Q: The target is a DUF5666 domain-containing protein from Chitinophagaceae: MKTNNFRKSFLLLAVSVCFASLTSFAQEKKSMTVSGEVLDMACYSAMGASGEGHKSCATDCIKGGSPMGLLTSDGKVYLLVENHDKKDAYAQAKTHAGEQITVTGTLSDKGGLSAVIVDEVKPKG

The starting design is an 86-residue minibinder: GPSIKKFNDVEVLKSKDGKKRVIADIEVNEETKRAKVRIYIINPNGTKKLISYMEADASAYYRDKNGKVRLKLPPFMRRFLKKHLA

Co-folded model of the target and the binder:
Amino acid sequence: MKTNNFRKSFLLLAVSVCFASLTSFAQEKKSMTVSGEVLDMACYSAMGASGEGHKSCATDCIKGGSPMGLLTSDGKVYLLVENHDKKDAYAQAKTHAGEQITVTGTLSDKGGLSAVIVDEVKPKG
Amino acid sequence: GPSIKKFNDVEVLKSKDGKKRVIADIEVNEETKRAKVRIYIINPNGTKKLISYMEADASAYYRDKNGKVRLKLPPFMRRFLKKHLA
């Protein structure tokens, strides 16, 4: 009777550890869809520059190496990160500087930096 | 109501010969701490062409040593604007 109870207790402990590990992995794989204005992050970081009328300058800045961001209507900013397995989506976002787009991808929120690893881009609408 | 400051004909850049100029009209909303910035080129014949319209931080302007209002000009934006003076 004692050995049976000990073996059952050991099995319950092992199952509990596995469940905790699985919940950790599930929490990290969060896909999201978010809409906003494509930012040139160099000018945005320096002076808060945004708006569709800024498109020509933002396009030049991104072409010259400025990172891209996404400014949502509630004022939150996400860094846009290229998914190397889906490069066309990131390249499509570059053509919409100063415009509203919808981005689908994986949310990353690490070290105070909010980012989306970009899987898909659609025009607004 | 909101406290709005307007600065017109803010000097941004000139061509080497001084015949073309880049100017800005800046409208600052002190309540939201945001500004609307219109950037124009002034051609030698006096025509005025809008080349950029943006929202920016209220701190996008500063006063120089003579008290003259100026526009903060990040390097990428300076390069973009210089193309219009060529």

Where do they meet?

A: Every structure and outcome here is a prediction, with no binding measurements behind it. The site centers on the target's loop from Met47 to Ser50 and the helical residues on either side. The binder's fifth strand makes backbone hydrogen bonds with target Met47, Ser50, Gly53 and His54. Binder Pro74 and the helix residues Phe76, Met77 and Phe80 cover a patch that includes target Cys43, Met47, Cys57 and Cys61, while binder Lys83 forms a salt bridge with target Asp60.

Q: What does Phe80→Asp do in the first round?

A: Computed binding goes down. The phenylalanine ring lies against target Ser56, Cys57 and Asp60, whereas aspartate finds no lasting contact. The likely cost is lost packing, perhaps compounded by a negative charge near Asp60.

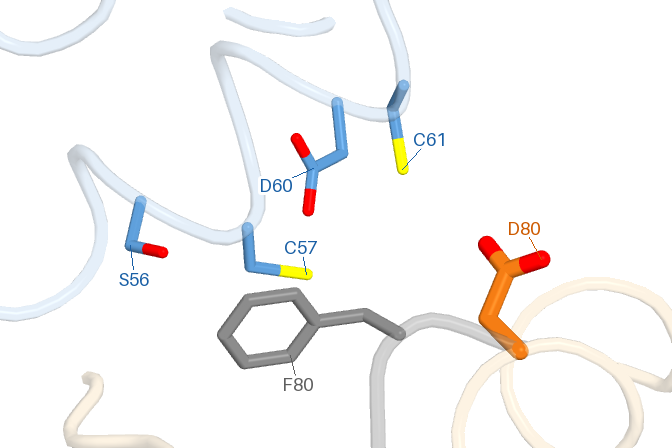
Phe80→Asp is shown with the old side chain in gray, the new one in orange, and target Ser56, Cys57, Asp60 and Cys61 in blue. Only one of the repeated predictions is pictured each time, with dashes for its possible hydrogen bonds; some don't hold up in repeat predictions, and the text doesn't count them.

Q: And Phe80→Glu?

A: It is also predicted to be damaging. Glutamate reaches farther than aspartate but recovers none of the ring's contacts, so extra length does not appear to make an acid suitable here.

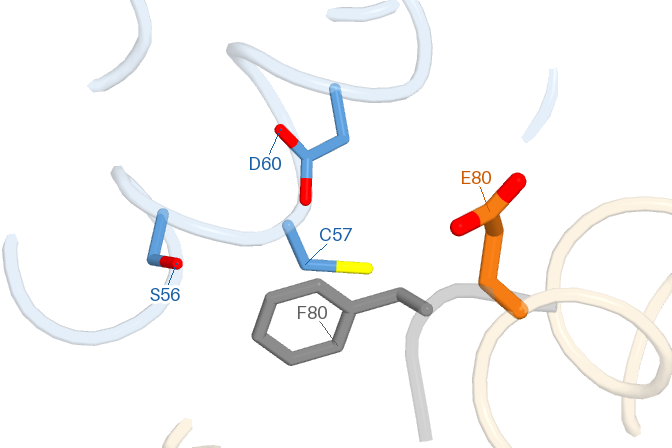
Phe80→Glu is shown beside target Ser56, Cys57 and Asp60.

Q: What about Phe80→Val?

A: That is computed to be unfavorable. Valine touches target Asp60 and Cys61 but leaves Ser56 and Cys57. Binder Met77 also loses target Met47, and the Lys83 salt bridge disappears. Hydrophobicity alone seems insufficient without the ring's reach and breadth.

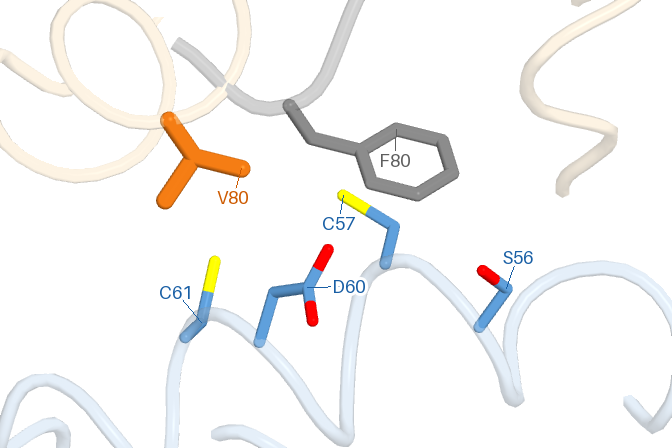
Phe80→Val is shown with target Ser56, Cys57, Asp60 and Cys61.

Q: How does Pro2→Ser fare?

A: It is predicted to be tolerated, with no clear change. Neither residue engages the target from this loop at the start of the binder. The starting design remains the parent, meaning the best design so far, on which each round builds.

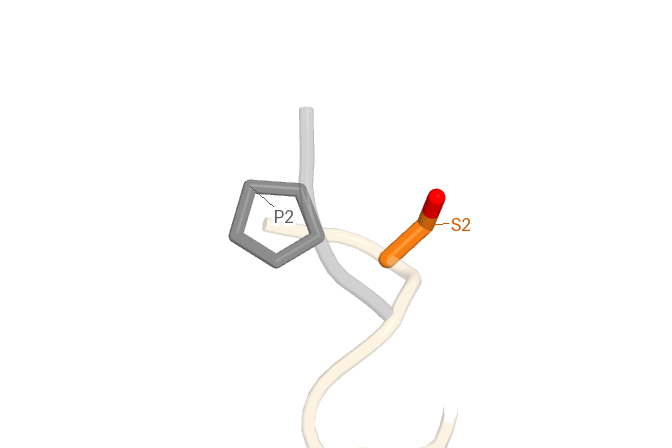
Pro2→Ser is shown with the old binder laid onto the new pose and no target residue close enough to draw.

Q: What happens with Ala56→Ser?

A: It is predicted to diminish binding. The alanine, on the fifth strand, grazes target Met47, Gly48 and Ala49, while serine grazes only Met47. Binder Arg34 loses its hydrogen bonds to target Gly48 and Ser50, and binder Asp57 loses its backbone bond to Met47. A hydroxyl here may disturb the fit against the target loop.

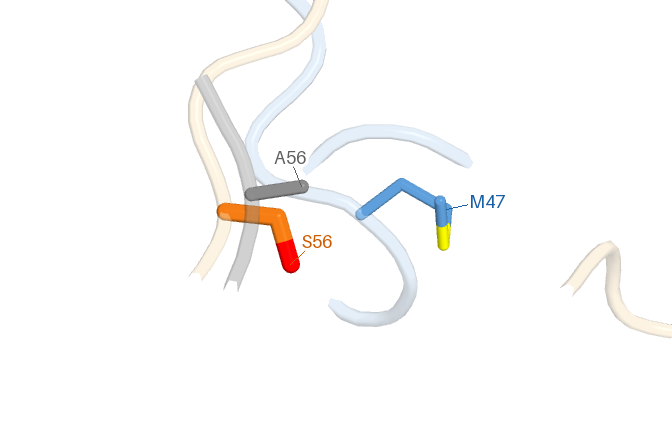
Ala56→Ser is shown near target Met47, with the old binder laid onto the new pose.

Q: And Met54→Leu/Ala56→Thr together?

A: The pair is inferior to the parent by the score. Leucine keeps methionine's contact with target His54 and adds Ala49, while threonine and binder Ala60 settle against target Met47. These added contacts do not explain the decline, and neither substitution can be blamed alone.

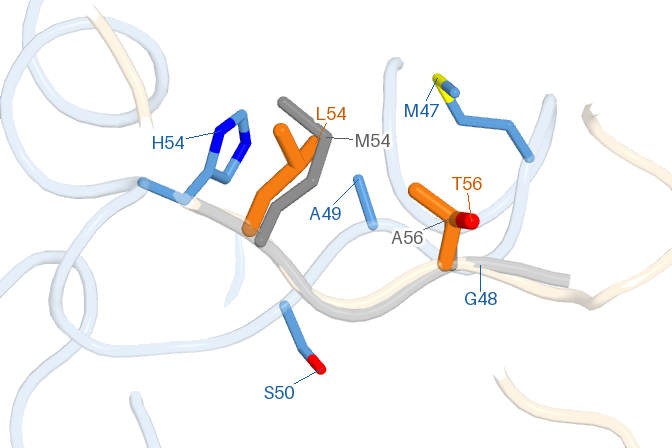
Met54→Leu/Ala56→Thr is shown with target Met47, Gly48, Ala49, Ser50 and His54.

Q: What does Phe76→Ala do in the helix?

A: Computed binding goes up, and this design becomes the parent. Phenylalanine touches target Ala42, Cys61, Gly64 and Ser66, whereas alanine retains only Cys61. The contacts give no clear reason for the gain, though the bulky ring may fit this spot awkwardly. Touching more of the target need not mean a better fit.

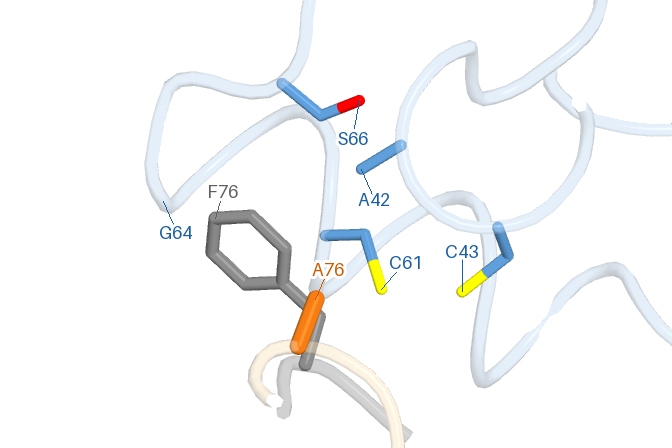
Phe76→Ala is shown with target Ala42, Cys43, Cys61, Gly64 and Ser66.

Q: How about Tyr53→Glu on the fifth strand?

A: Computed binding holds about level, so the parent stays. Both residues hydrogen-bond to target Gly53 and His54 through the backbone, which probably explains why such different side chains serve equally well.

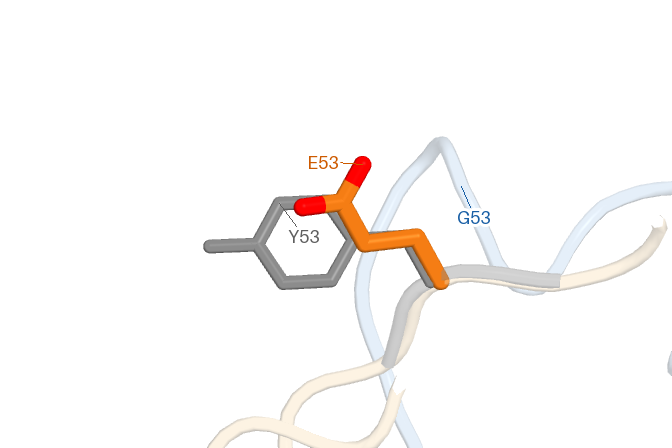
Tyr53→Glu is shown next to target Gly53.

Q: What comes of Glu55→Leu/Phe80→Met?

A: The combination is predicted to be damaging. Leucine preserves the strand's backbone bond to target Ser50. Methionine reaches target Cys57 and Asp60 but misses Ser56, and binder Arg34 loses its bond to target Gly48. Losing the ring is a plausible cause, given the earlier rounds, but the two effects are not separated.

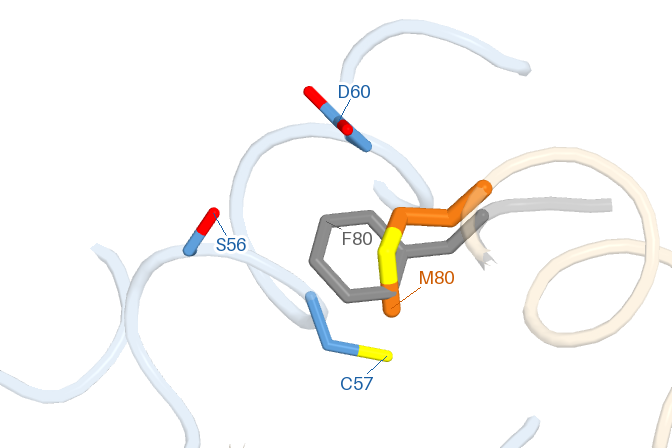
The Phe80→Met part of the pair is shown with target Ser56, Cys57 and Asp60.

Q: And Asp57→Asn/Met77→Arg?

A: Computed binding goes down sharply. The complex cannot be modelled reliably, so the new contacts are unknown. In the parent, binder Asp57 lies along the target loop at Met47, and binder Met77 nestles among target Cys43, Met47 and Cys57. Burying a charged arginine in that sulfur-rich, nonpolar patch could be costly, although the asparagine may contribute too.

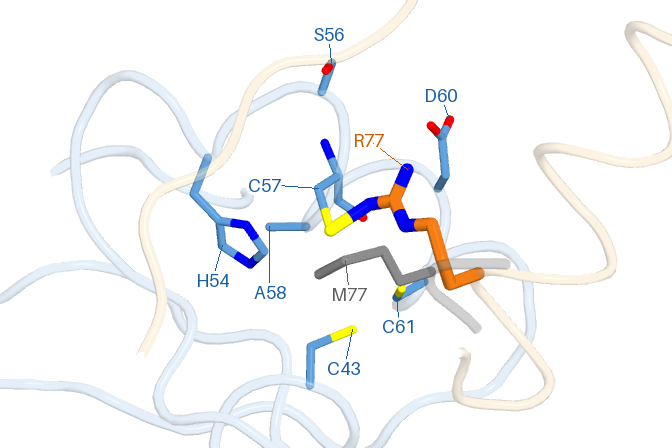
The Met77→Arg part of the pair is shown with target residues including Cys43, Cys57, Asp60 and Cys61.

Q: What is the effect of Ser52→Asp?

A: It is predicted to boost binding, and it joins Ala76 in the parent. Serine, on the fifth strand, only brushes target Gly53 and His54. Aspartate both rests against His54 and hydrogen-bonds to it, and a carboxylate's ability to accept a bond from histidine may explain the gain. Nearby, binder Tyr53 gains packing with target Gly53, as does binder Met54 with target Ala49.

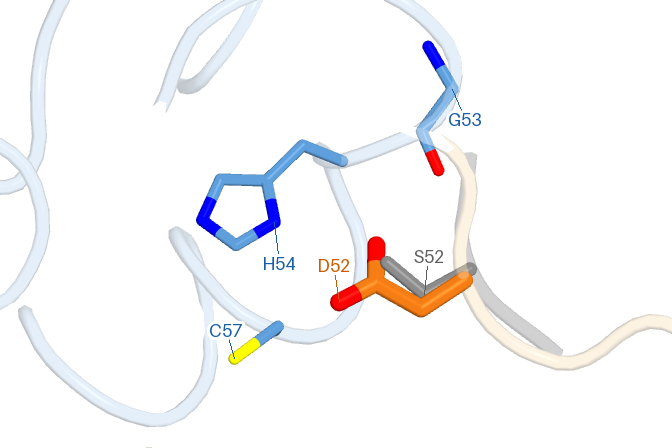
Ser52→Asp is shown with target Gly53, His54 and Cys57.

Q: How does Phe80→Trp compare with that parent?

A: It is predicted to be tolerated, without a gain, and is not carried forward. Tryptophan covers target Ser56, Cys57 and Asp60 just as phenylalanine does, suggesting that a broad aromatic face is what matters.

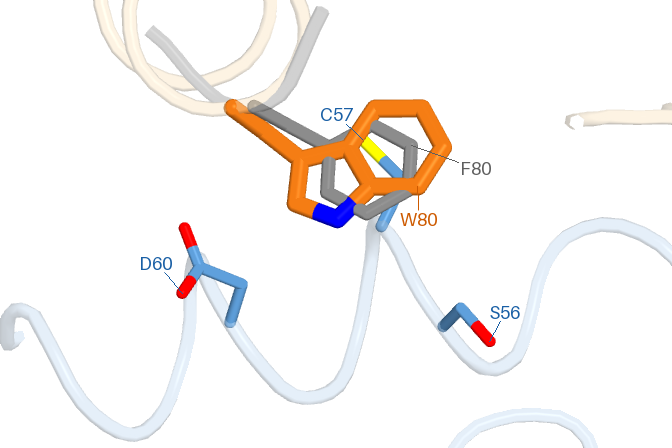
Phe80→Trp is shown against target Ser56, Cys57 and Asp60.

Q: What about Tyr53→Ser/Lys72→Thr?

A: This pair is predicted to be advantageous, and both substitutions enter the parent. Serine keeps tyrosine's backbone bonds to target Gly53 and His54. In the binder's loop, Lys72 only skims target Met47, whereas threonine sits against both Ala46 and Met47, and binder Pro74 gains target Cys43. In exchange, binder Arg34 and Asp57 lose their bonds to target Gly48, and binder Met54 loses Met47. Closer packing by the compact threonine could account for the improvement, but neither substitution is tested alone.

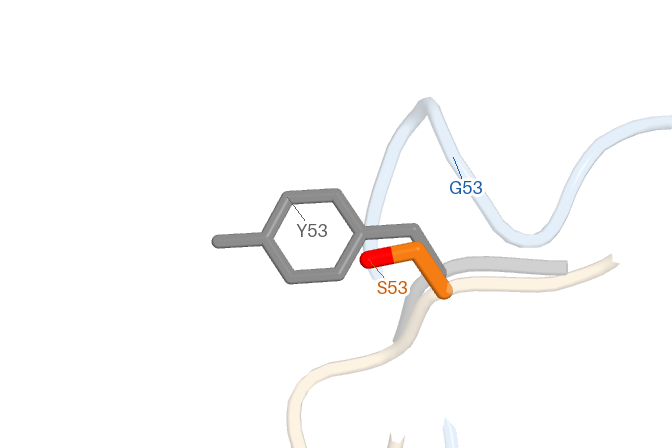
The Tyr53→Ser part of the pair is shown beside target Gly53.

Q: What does Phe80→Trp do on this new parent?

A: Again, computed binding is essentially unchanged. Either ring contacts target Ser56, Cys57 and Asp60, and binder Ser53 loses its packing against target Gly53 at no evident cost. The parent keeps phenylalanine.

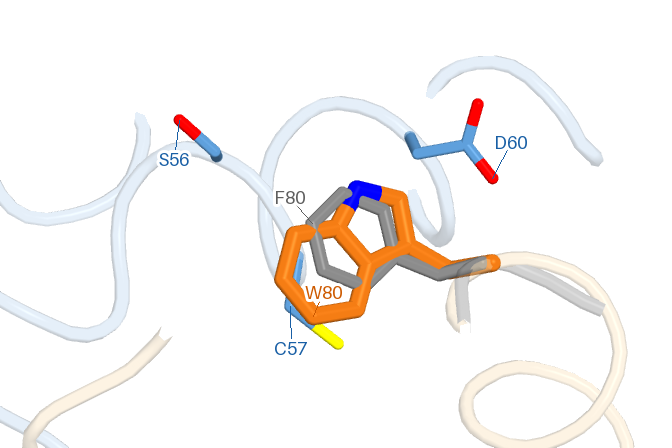
Phe80→Trp is shown with target Ser56, Cys57 and Asp60.

Q: And Lys82→Arg?

A: It is computed to be neutral and is not kept. Although this position is on the binder's interface helix, neither side chain holds a contact with the target. Binder Asp57 stops packing against target Met47, with little apparent consequence.

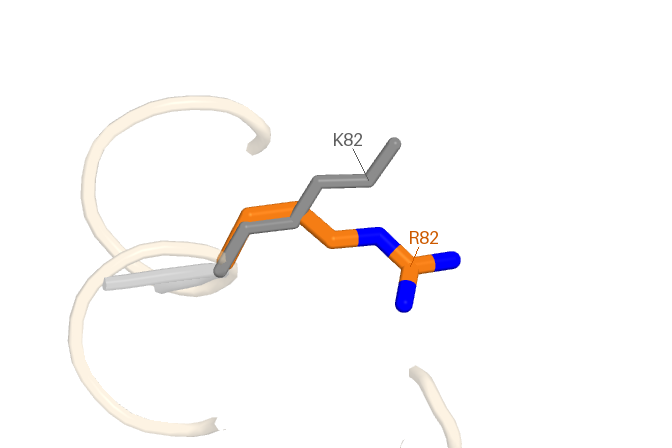
Lys82→Arg is shown with no target residue near enough to draw.

Q: What follows from Glu11→Pro in the second strand?

A: It is about equal to the parent by the score, so the parent stands. Proline often disrupts strands, but no penalty shows here, and neither residue engages the target. Contacts with target Met47 shift, as binder Ala60 gains packing there while Asp57 and Thr72 lose it.

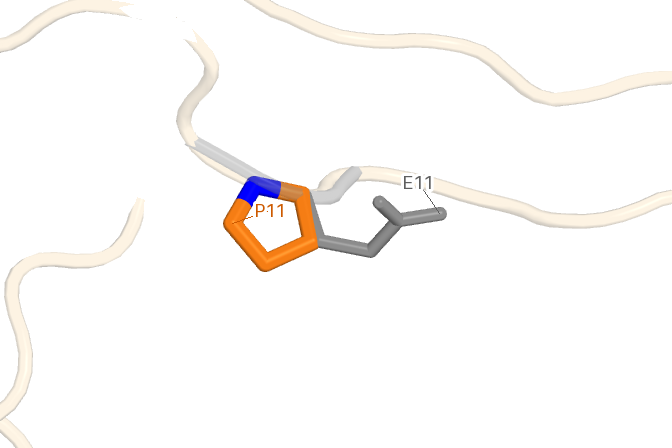
Glu11→Pro is shown with no target residue within drawing range.

Q: How does Asn45→Asp turn out?

A: It is predicted to be tolerated, leaving the parent as it is. This binder loop position has no stable partner on the target before or after, which may be why the added charge matters little. Binder Asp57 again loses its packing against target Met47.

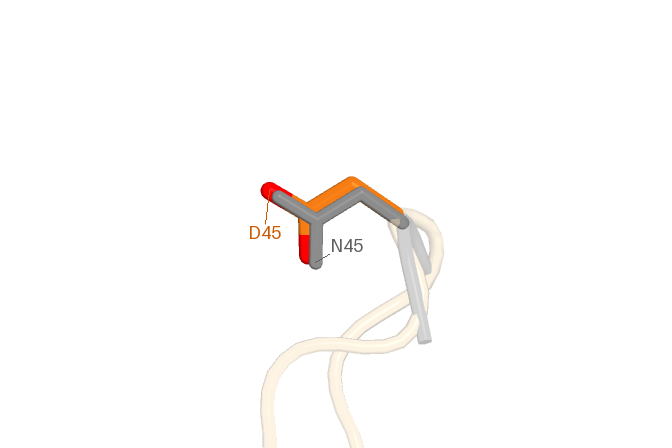
Asn45→Asp is shown without target residues, none being close enough.

Q: And Asp52→Tyr?

A: It is computed to be strongly unfavorable. Tyrosine lies against target His54 and Cys57 but lacks aspartate's hydrogen bond to His54. Binder Ser53 loses its backbone bond and packing with target Gly53, and binder Met54 trades target Ala49 for Met47. The large ring probably disturbs the strand pairing as well as removing a polar contact.

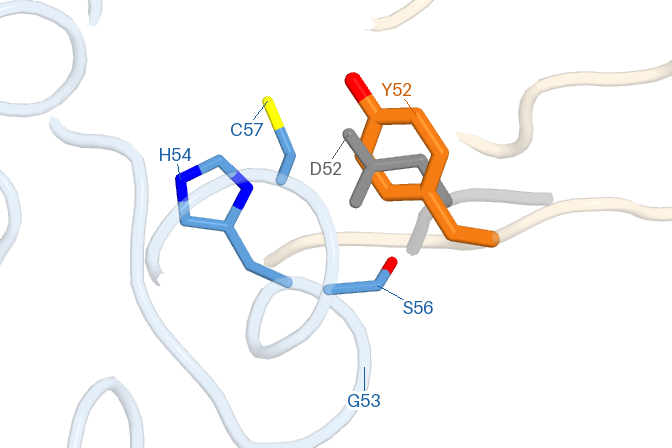
Asp52→Tyr is shown with target Gly53, His54, Ser56 and Cys57.

Q: Which design comes out best overall?

A: The one carrying Ser52→Asp/Tyr53→Ser/Lys72→Thr/Phe76→Ala is far superior to the start by the score, and its interface is predicted with confidence. Its sequence is: GPSIKKFNDVEVLKSKDGKKRVIADIEVNEETKRAKVRIYIINPNGTKKLIDSMEADASAYYRDKNGKVRLTLPPAMRRFLKKHLA

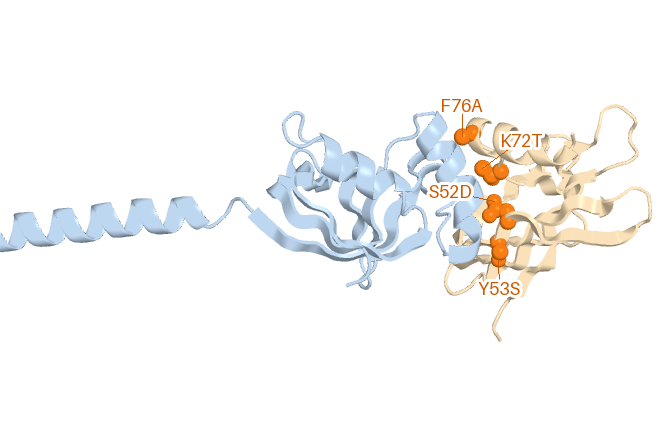
The whole final complex is shown with the target in pale blue, the binder in pale orange and the side chains that differ from the start as orange spheres.

Q: What does this target want from a binder?

A: The predictions favor a strand whose backbone, at binder positions 53, 55 and 57, pairs with target Gly53, His54, Ser50 and Met47. The side chain at 53 can vary. Position 52 does best with aspartate, which hydrogen-bonds to target His54, and position 56 with a small, nonpolar alanine.

Alongside the strand, they favor close packing around the target's Met47 and cysteines. That means binder Pro74 and Met77, a small residue at 76, and phenylalanine or tryptophan at 80, with Lys83 paired to target Asp60. Binder Thr72 adds packing, though its predicted benefit is seen only together with Ser53.

They argue against acids or valine at 80, phenylalanine at 76, serine at 56 and especially tyrosine at 52. Arginine at 77 is suspect too, on the evidence of a paired substitution. Changes at positions that do not contact the target leave computed binding about where it is.